# Mutations in a nanobody against a Capnocytophaga DUF2141 protein

Target, a DUF2141 domain-containing protein from Capnocytophaga (possibly a single domain of it): MTSSVIYSRLNVKMKSGDTAFSEDISLEKGTCVGVVFIPFKKQEPEFAVDIEIRLPQGGVLLNPTDYRDYTHKGGGFFNGMKQVNFPTNNNRFFISVNSENQLVNDFNGQLIFAIKREEE

Starting nanobody, numbered sequentially and not by an antibody scheme: EVQLVESGGGVVQPGGSLRLSCAASGSISSFYFLYWYRQAAGIERELIATIDSGGDTMYVDSVKGRFTISRDNSENTMYLQMNSLRAEDTGLYYCAANEDERLGAIDYWGQGTLVTVSS

In silico complex, binder last:
């Protein structure tokens, strides 16, 4: 079962002073079953830095919540990811990261998507 | 303060093998996740493999079946065995570690070791 799971990656790169980041990612055909954000260094903002995932048509797929909702919850790598369940259909999804205030330090990390391929 | 130092990089022909090491100045048994990242020229660094404290591994699809991550807590060293190397595996390879599973952020980074796959 886990051998049929693949991982797609998107780097989030926000500099000190930024409030917003946007990028798109193409997700291979299947079902996205997990998402995790791994900051490249410890982050300490005293305000929200929200992550939002939107559908190819622009509608909201995952409502914006603070990046800490996406950080790893412990256990094995897959089991500690935020659990999600949406079809990917070889679509391009839009990722927005919005900080409530100007960032004091760089906010860099990697957003990782676990995708269960259909042909299994 | 823990330092991570990679070694074992070099020049190798396609189809060849290399073994990378990541030595820690402290005990690696205290780390929940250990990681290998790689960075090709002009690209942001990317996760390629991880091993948790229980020995469970994750590999990204492009290296699965060719690379093996392992850890030796008695030697304070993590390894990456890379087989069937391809030109696209060329890059700077970093080890990284987390102490606490709940923090989610990388706590320590190595300096990187260069792997060049060319004929």
């Amino acid at each position: 079962m886990t051998s049929s799971v693949i991982y797609s990656r998107l780097n989030v790169k926000m500099k000190s002073g930024d409030t917003a980041f946007s990028e798109d990612i193409s997700l291979e055909k299947g079902t996205c079953v997990g998402v995790v954000f791994i900051p490249f260094k410890k982050q300490e903002p005293e305000f929200a830095v929200d992550i939002e995932i939107r559908l190819p048509q622009g509608g909201v797929l995952l409502n914006p919540t603070d990046y800490r909702d996406y950080t790893h919850k412990g256990g094995g790598f897959f089991n500690g990811m935020k659990q999600v369940n949406f079809p990917t259909n070889n679509n391009r999804f839009f990722i927005s990261v919005n900080s409530e205030n100007q960032l004091v330090n760089d906010f860099n990390g990697q957003l990782i998507f676990a995708i269960k391929r259909e042909e299994e | 303060e823990v330092q991570l130092v990679e070694s074992g990089g070099g020049v190798v022909q396609p189809g060849g093998s290399l073994r990378l090491s990541c030595a820690a100045s402290g005990s690696i048994s205290s780390f929940y996740f250990l990681y290998w990242y790689r960075q090709a020229a002009g690209i942001e660094r990317e996760l390629i493999a991880t091993i948790d404290s229980g020995g469970d591994t994750m590999y990204v699809d492009s290296v699965k079946g060719r690379f093996t991550i392992s850890r030796d807590n008695s030697e304070n060293t993590m390894y990456l065995q890379m087989n069937s190397l391809r030109a696209e595996d060329t890059g700077l390879y970093y080890c990284a570690a987390n102490e606490d599973e709940r923090l989610g952020a990388i706590d320590y980074w190595g300096q990187g070791t260069l792997v060049t796959v060319s004929s």

All structures and binding outcomes here are computational predictions, and none comes from an assay.

Step 1. The prediction for mutating binder methionine 58 to phenylalanine, in CDR2, is that binding goes down. In the starting design, Met58 lies against the target's Tyr7 and Phe77. The variant cannot be placed on the target reliably, so its contacts are unknown. A flexible side chain may fit these two rings better than a third ring does. The starting design remains the parent, the design on which the next mutation is made.

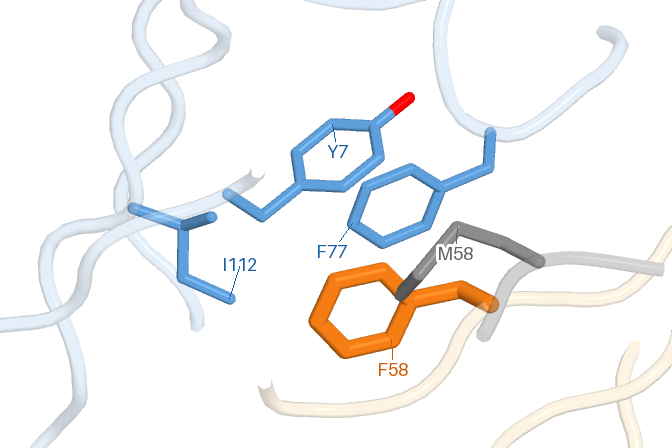
Methionine 58 to phenylalanine, with the old side chain in gray, the new one in orange, and target Tyr7, Phe77 and Ile112 in blue. Here and below, any dashes link polar atoms that lie close in one sampled model; the discussion ignores those that don't recur across predictions.

Step 2. If the binder takes on alanine 105 to proline in CDR3, its engagement with the target is expected to be impaired. Ala105 rests on target Pro39, and the variant yields no trustworthy complex to compare. Proline restricts the backbone, which could disturb the neighboring main-chain hydrogen bond between binder Ile106 and target Pro39. The mutation is dropped.

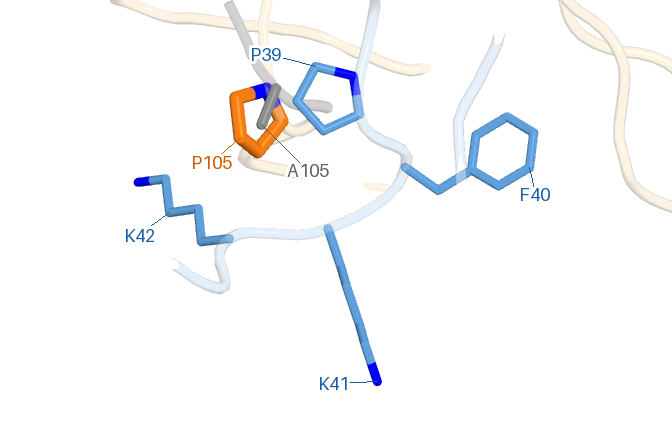
Alanine 105 to proline, with target Pro39, Phe40, Lys41 and Lys42.

Step 3. Once methionine 58 to tyrosine is introduced, the nanobody is predicted to become a weaker binder. As with phenylalanine, no dependable pose shows what becomes of the packing against target Tyr7 and Phe77. Adding a hydroxyl does not rescue the ring, which suggests that its bulk or rigidity is the difficulty. Met58 stays.

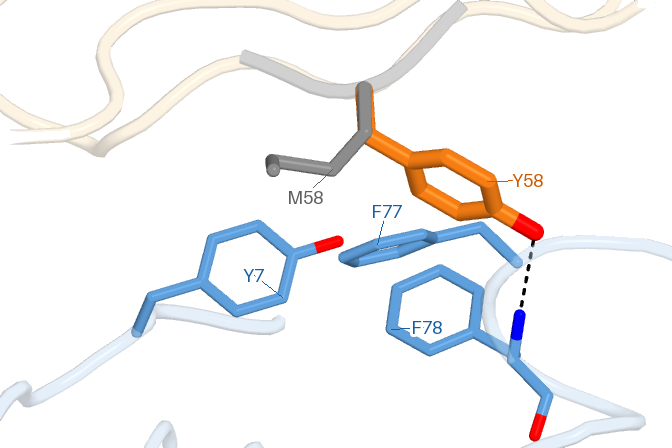
Methionine 58 to tyrosine, with target Tyr7, Phe77 and Phe78.

Step 4. Modelled binding by the glutamate 101 to threonine variant resembles that of the parent. Glu101, in CDR3, contacts target Gly74 and hydrogen bonds to the backbone of Gly75, whereas threonine only grazes both. Binder Glu44 also loses its packing with target Asn11, and binder Glu46 and Leu47 each lose an interaction with target Arg9. The contacts do not explain why these losses cost so little. The parent is unchanged.

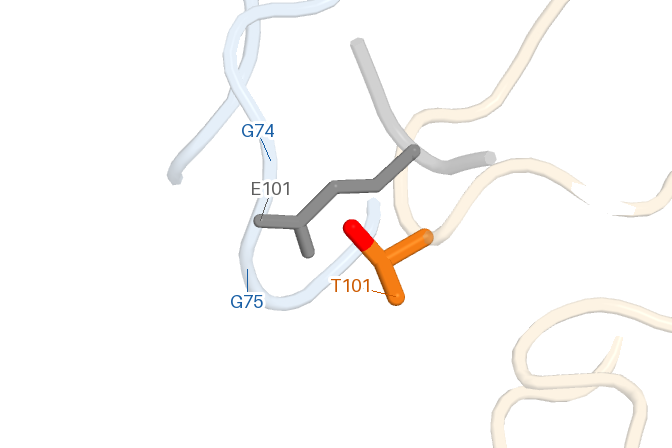
Glutamate 101 to threonine, with target Gly74 and Gly75.

Step 5. Where glutamate 101 is mutated to valine, the binder's predicted affinity climbs. Valine gives up the hydrogen bond to target Gly75 but sits against both His72 and Gly74. Elsewhere, binder Asp61 gains a salt bridge to target Arg117, and binder Leu103 meets target Lys42. Valine and threonine are similar in shape, so a fully nonpolar side chain may suit this spot better. The Val101 variant becomes the parent.

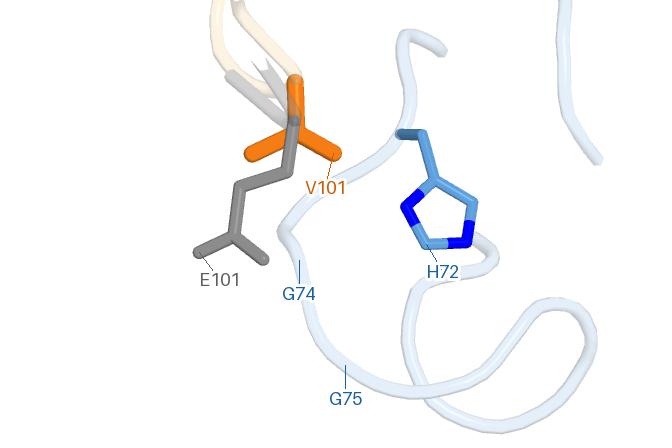
Glutamate 101 to valine, with target His72, Gly74 and Gly75.

Step 6. The computed call for isoleucine 106 to tryptophan, in CDR3, is that binding is sharply down. Ile106 nestles against target Ile38 and Phe40 while its backbone hydrogen bonds to that of Pro39. No reliable placement emerges for the variant. The indole is plausibly too large for a site where the two main chains lie so close. Ile106 is retained.

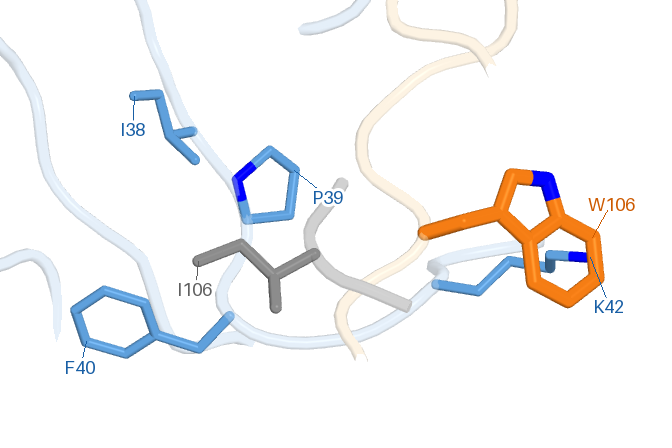
Isoleucine 106 to tryptophan, laid onto the parent's pose, with target Ile38, Pro39, Phe40 and Lys42.

Step 7. If the binder takes on aspartate 52 to leucine in CDR2, its engagement is predicted to be severely impaired. Asp52 only brushes target Gly76, and the variant's position on the target is uncertain, so contacts do not account for so large a loss. The aspartate may help to shape CDR2 through polar interactions that leucine cannot make. The parent stands.

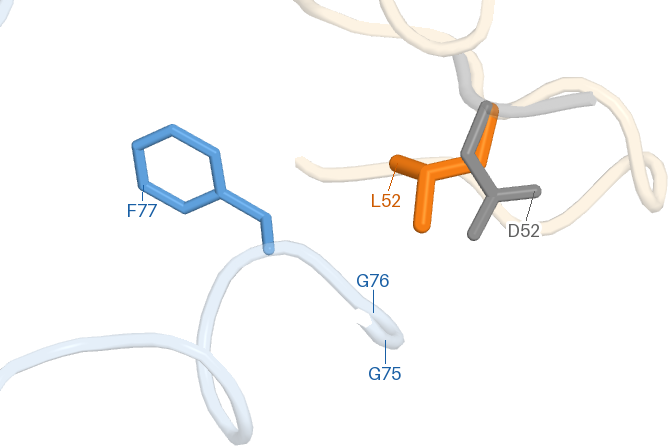
Aspartate 52 to leucine, laid onto the parent's pose, with target Gly75, Gly76 and Phe77.

Step 8. Once isoleucine 106 to leucine is introduced, the nanobody is modelled as a much weaker binder. Leucine keeps the packing with target Ile38 and Phe40 and the backbone bond to Pro39, while contact with target Lys42 passes from binder Leu103 to Ala105. These small shifts leave the drop unexplained. Together with the tryptophan result, it suggests that the site depends on isoleucine's particular beta-branched shape. Leucine is not kept.

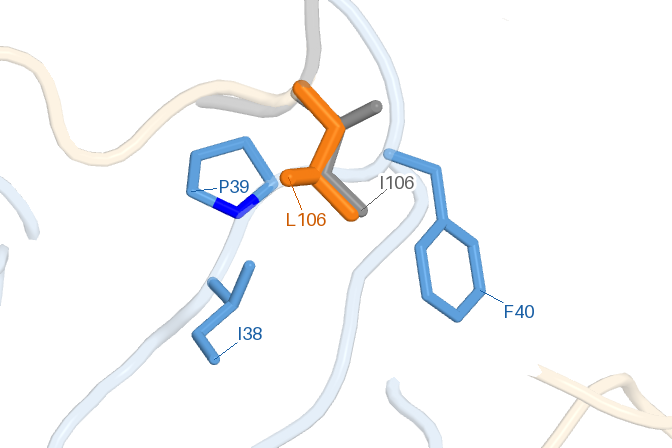
Isoleucine 106 to leucine, with target Ile38, Pro39 and Phe40.

Step 9. Predicted binding by the leucine 103 to serine variant surpasses that of the parent. Either residue at this CDR3 position touches target Lys42. With serine, binder Ala105 reaches that lysine too, although binder Val101 loses its packing against target His72 and Gly74. A small polar residue may be a better neighbor for the charged lysine and let the loop settle differently. Ser103 is carried forward with Val101.

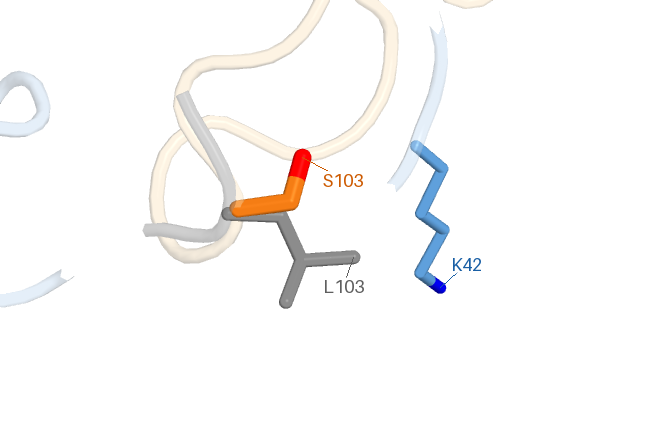
Leucine 103 to serine, with target Lys42.

Step 10. Where serine 103 is mutated to methionine, computed affinity slips. Methionine touches target Lys42 just as serine does, and no other contact changes to explain the result. Both leucine and methionine fare worse than serine here, which points to a preference for a small or polar side chain over a larger hydrophobic one. The parent keeps Ser103.

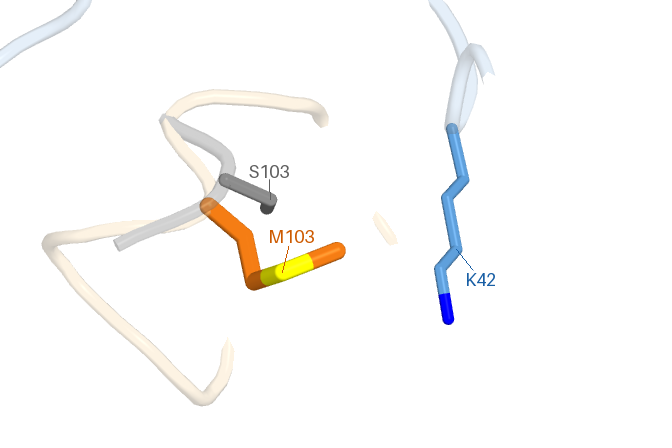
Serine 103 to methionine, with target Lys42.

Step 11. For glycine 104 to phenylalanine, in CDR3, the prediction is that binding goes up. Gly104 only skims target Phe37, Ile38, Pro39, Thr71 and His72. The new ring lies against target His72 and Gly74, while binder Tyr32 loses its own contact with Gly74. Phenylalanine probably fills space that glycine leaves empty, covering the patch that binder Val101 vacates in step 9. This variant is the new parent.

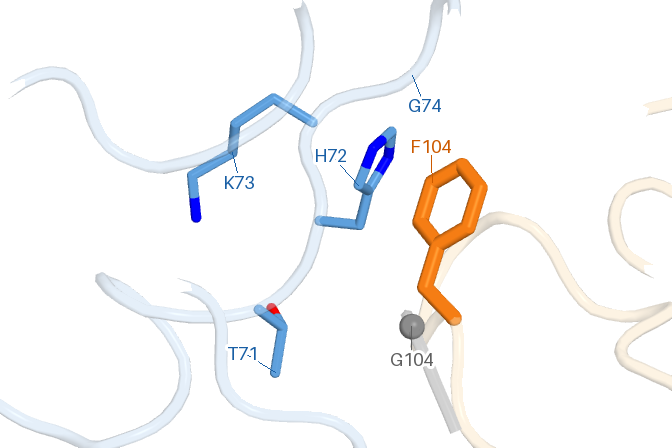
Glycine 104 to phenylalanine, with target Thr71, His72, Lys73 and Gly74.

Step 12. If the binder takes on aspartate 56 to glutamine in CDR2, its engagement is expected to be preserved. Asp56 makes only glancing contact with target Gly76, and glutamine finds no consistent partner. Binder Arg102 comes near the similarly charged target Lys42, with no evident net cost. Position 56 seems too peripheral for this exchange to matter, and the parent stays as it is.

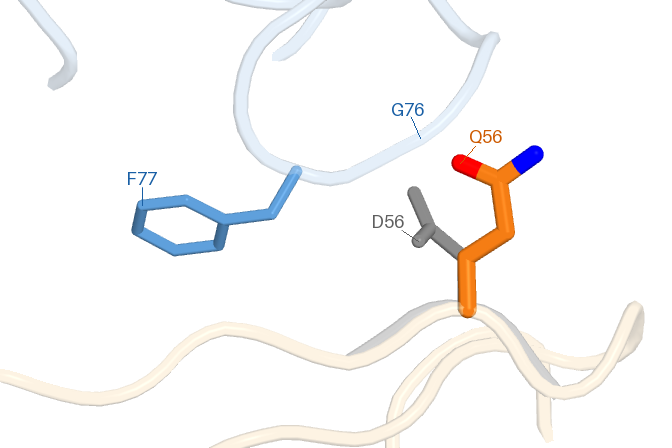
Aspartate 56 to glutamine, with target Gly76 and Phe77.

Step 13. Once alanine 105 to tyrosine is introduced, the nanobody is predicted to bind more weakly. Tyrosine keeps alanine's contacts with target Pro39 and Lys42 and adds Lys41, and binder Tyr32 regains target Gly74. However, the parent's salt bridge from binder Asp100 to target Lys42 is lost, which may outweigh the extra packing. With proline also disfavored, this position appears to suit a small residue that leaves its neighbors undisturbed. Ala105 stays.

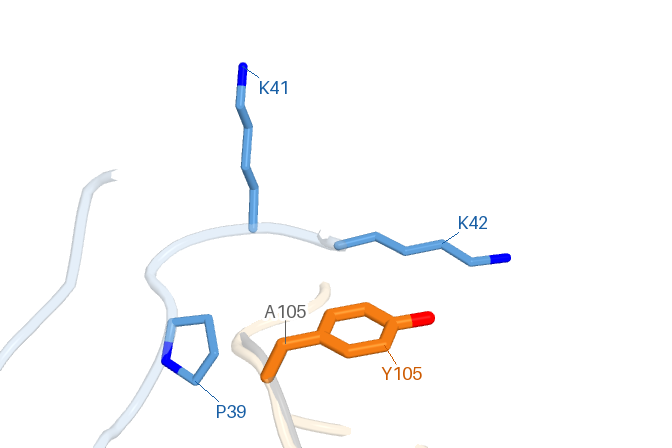
Alanine 105 to tyrosine, with target Pro39, Lys41 and Lys42.

Step 14. Modelled binding by the phenylalanine 33 to tryptophan variant trails far behind that of the parent. Phe33, in CDR1, sits against target His72 and Phe77. Tryptophan holds both and also reaches Gly76, but the adjacent binder Tyr32 no longer packs against target Gly75. The larger ring may push its neighbor out of a close fit with this glycine-rich loop. The mutation is dropped.

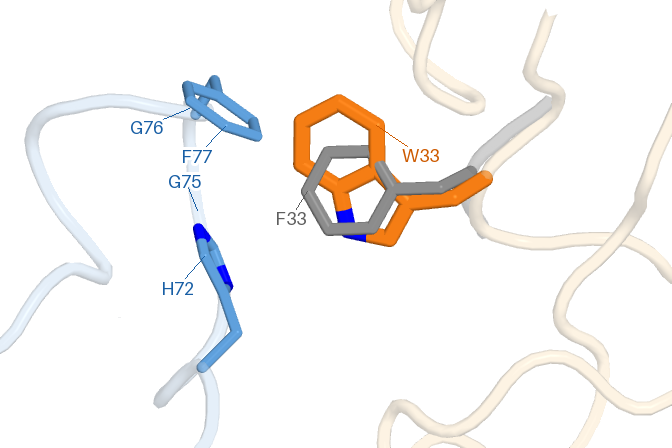
Phenylalanine 33 to tryptophan, with target His72, Gly75, Gly76 and Phe77.

Step 15. Where methionine 58 to phenylalanine is made in the current parent, predicted affinity slips. Phe58 touches target Tyr7 and Phe77, as methionine does. Yet binder Tyr32 loses its packing with target Gly75, binder Leu47 loses a backbone hydrogen bond to target Gln110, and binder Arg102 approaches the like charge of target Lys42. A rigid ring may fit here only by shifting the wider interface, consistent with steps 1 and 3. Met58 is retained.

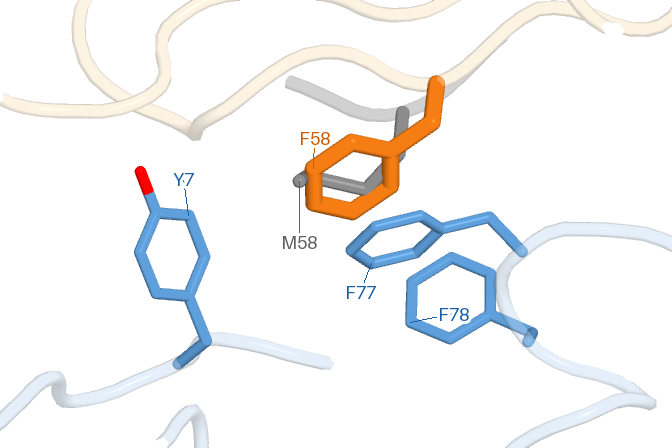
Methionine 58 to phenylalanine, with target Tyr7, Phe77 and Phe78.

Step 16. The computed call for tyrosine 32 to arginine, in CDR1, is that binding is steeply down. Tyr32 lies against target Gly75 and hydrogen bonds to its backbone. Arginine loses both interactions and contacts only Gly74. Glycines leave the main chain exposed, and a flat ring with a hydroxyl probably matches that surface better than a flexible, charged chain. The parent is unchanged.

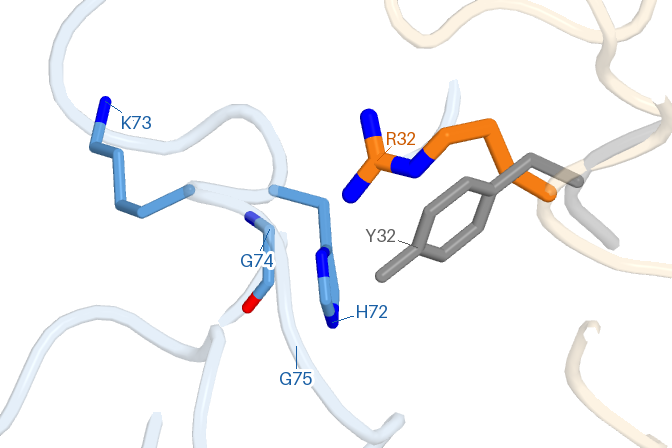
Tyrosine 32 to arginine, with target His72, Lys73, Gly74 and Gly75.

Step 17. If the binder takes on threonine 50 to tyrosine in CDR2, its engagement is expected to be greatly impaired. Both residues touch target Phe77, but with tyrosine present, binder Phe33 trades that ring for target Gly74, and binder Tyr32 loses both interactions with target Gly75. New contacts from binder Asp52 and Asp56 to target Gly76 do not compensate. The added bulk appears to displace the CDR1 aromatics. Thr50 stays.

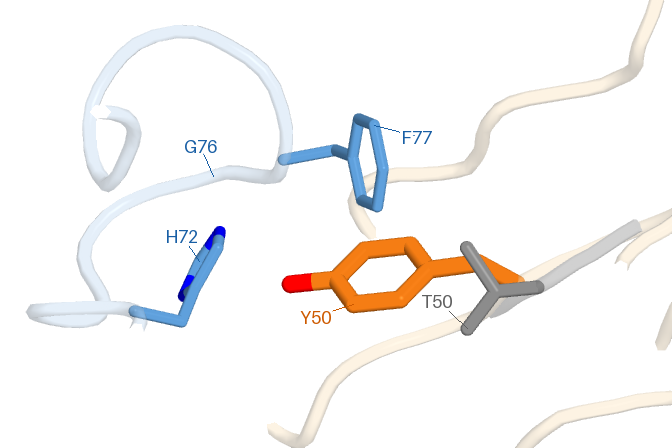
Threonine 50 to tyrosine, with target His72, Gly76 and Phe77.

Step 18. Once aspartate 100 to glutamate is introduced in CDR3, the nanobody is predicted to become a weaker binder. Both acids form a salt bridge with target Lys42, so the contacts offer no explanation. The extra methylene may make the bridge less well aligned or more costly to hold in place. Asp100 is retained.

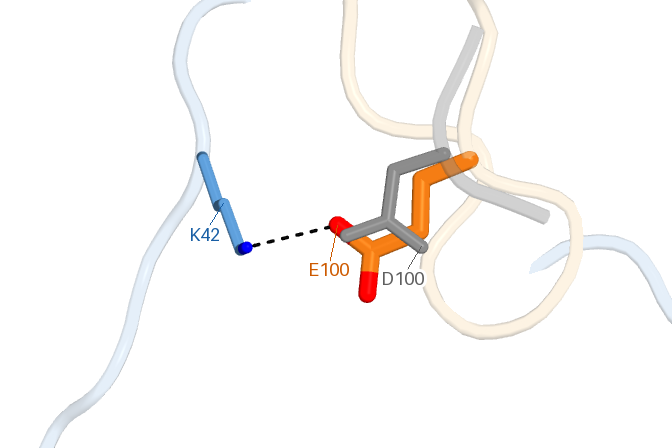
Aspartate 100 to glutamate, with target Lys42.

The best design is the parent established in step 11. It combines glutamate 101 to valine, leucine 103 to serine and glycine 104 to phenylalanine, all in CDR3. It is predicted to bind far better than the starting nanobody, and its interface is modelled with confidence.

Final sequence: EVQLVESGGGVVQPGGSLRLSCAASGSISSFYFLYWYRQAAGIERELIATIDSGGDTMYVDSVKGRFTISRDNSENTMYLQMNSLRAEDTGLYYCAANEDVRSFAIDYWGQGTLVTVSS

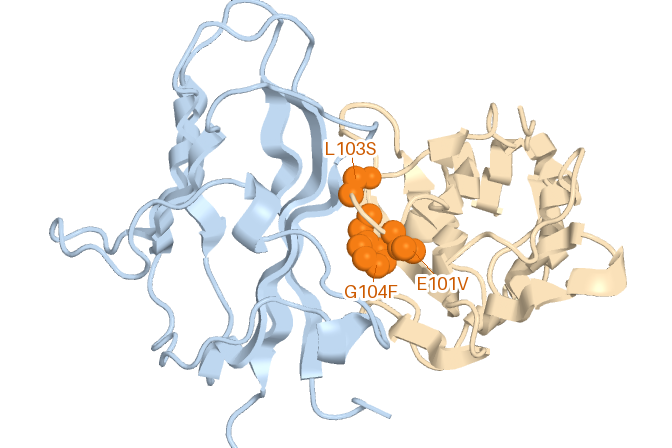
The whole final complex, with the target in pale blue, the binder in pale orange, and the side chains that differ from the start as orange spheres.

The predictions favor a binder that covers the target's His72 to Phe77 stretch with well-fitted rings. Binder Tyr32 lies on target Gly75, Phe33 on target His72 and Phe77, and Phe104 on target His72 and Gly74. Around target Phe77, the binder does best with compact Thr50 and flexible Met58. Valine is the best residue tried at 101, although it makes no steady contact in the final complex.

Along the target's Ile38 to Lys42 stretch, the predictions favor isoleucine at binder position 106, alanine at 105, a small polar residue at 103, and the shorter acid at 100 to pair with target Lys42. The framework also supplies much of the modelled interface, though no step tests it. Binder Tyr37, Arg45 and Trp109 gather around target Phe40, binder Leu47 touches target Phe77 and Ile112, and binder Glu44, Glu46 and Asp61 pair with target Lys13, Arg9 and Arg117, respectively.

In the binder, the predictions argue against rings at 50 and 58, a larger ring at 33, arginine at 32, leucine at 52, long hydrophobic chains at 103, and proline or tyrosine at 105. Even conservative exchanges at 100 and 106 are costly. Added bulk improves predicted binding only at 104, where glycine appears to leave room for it.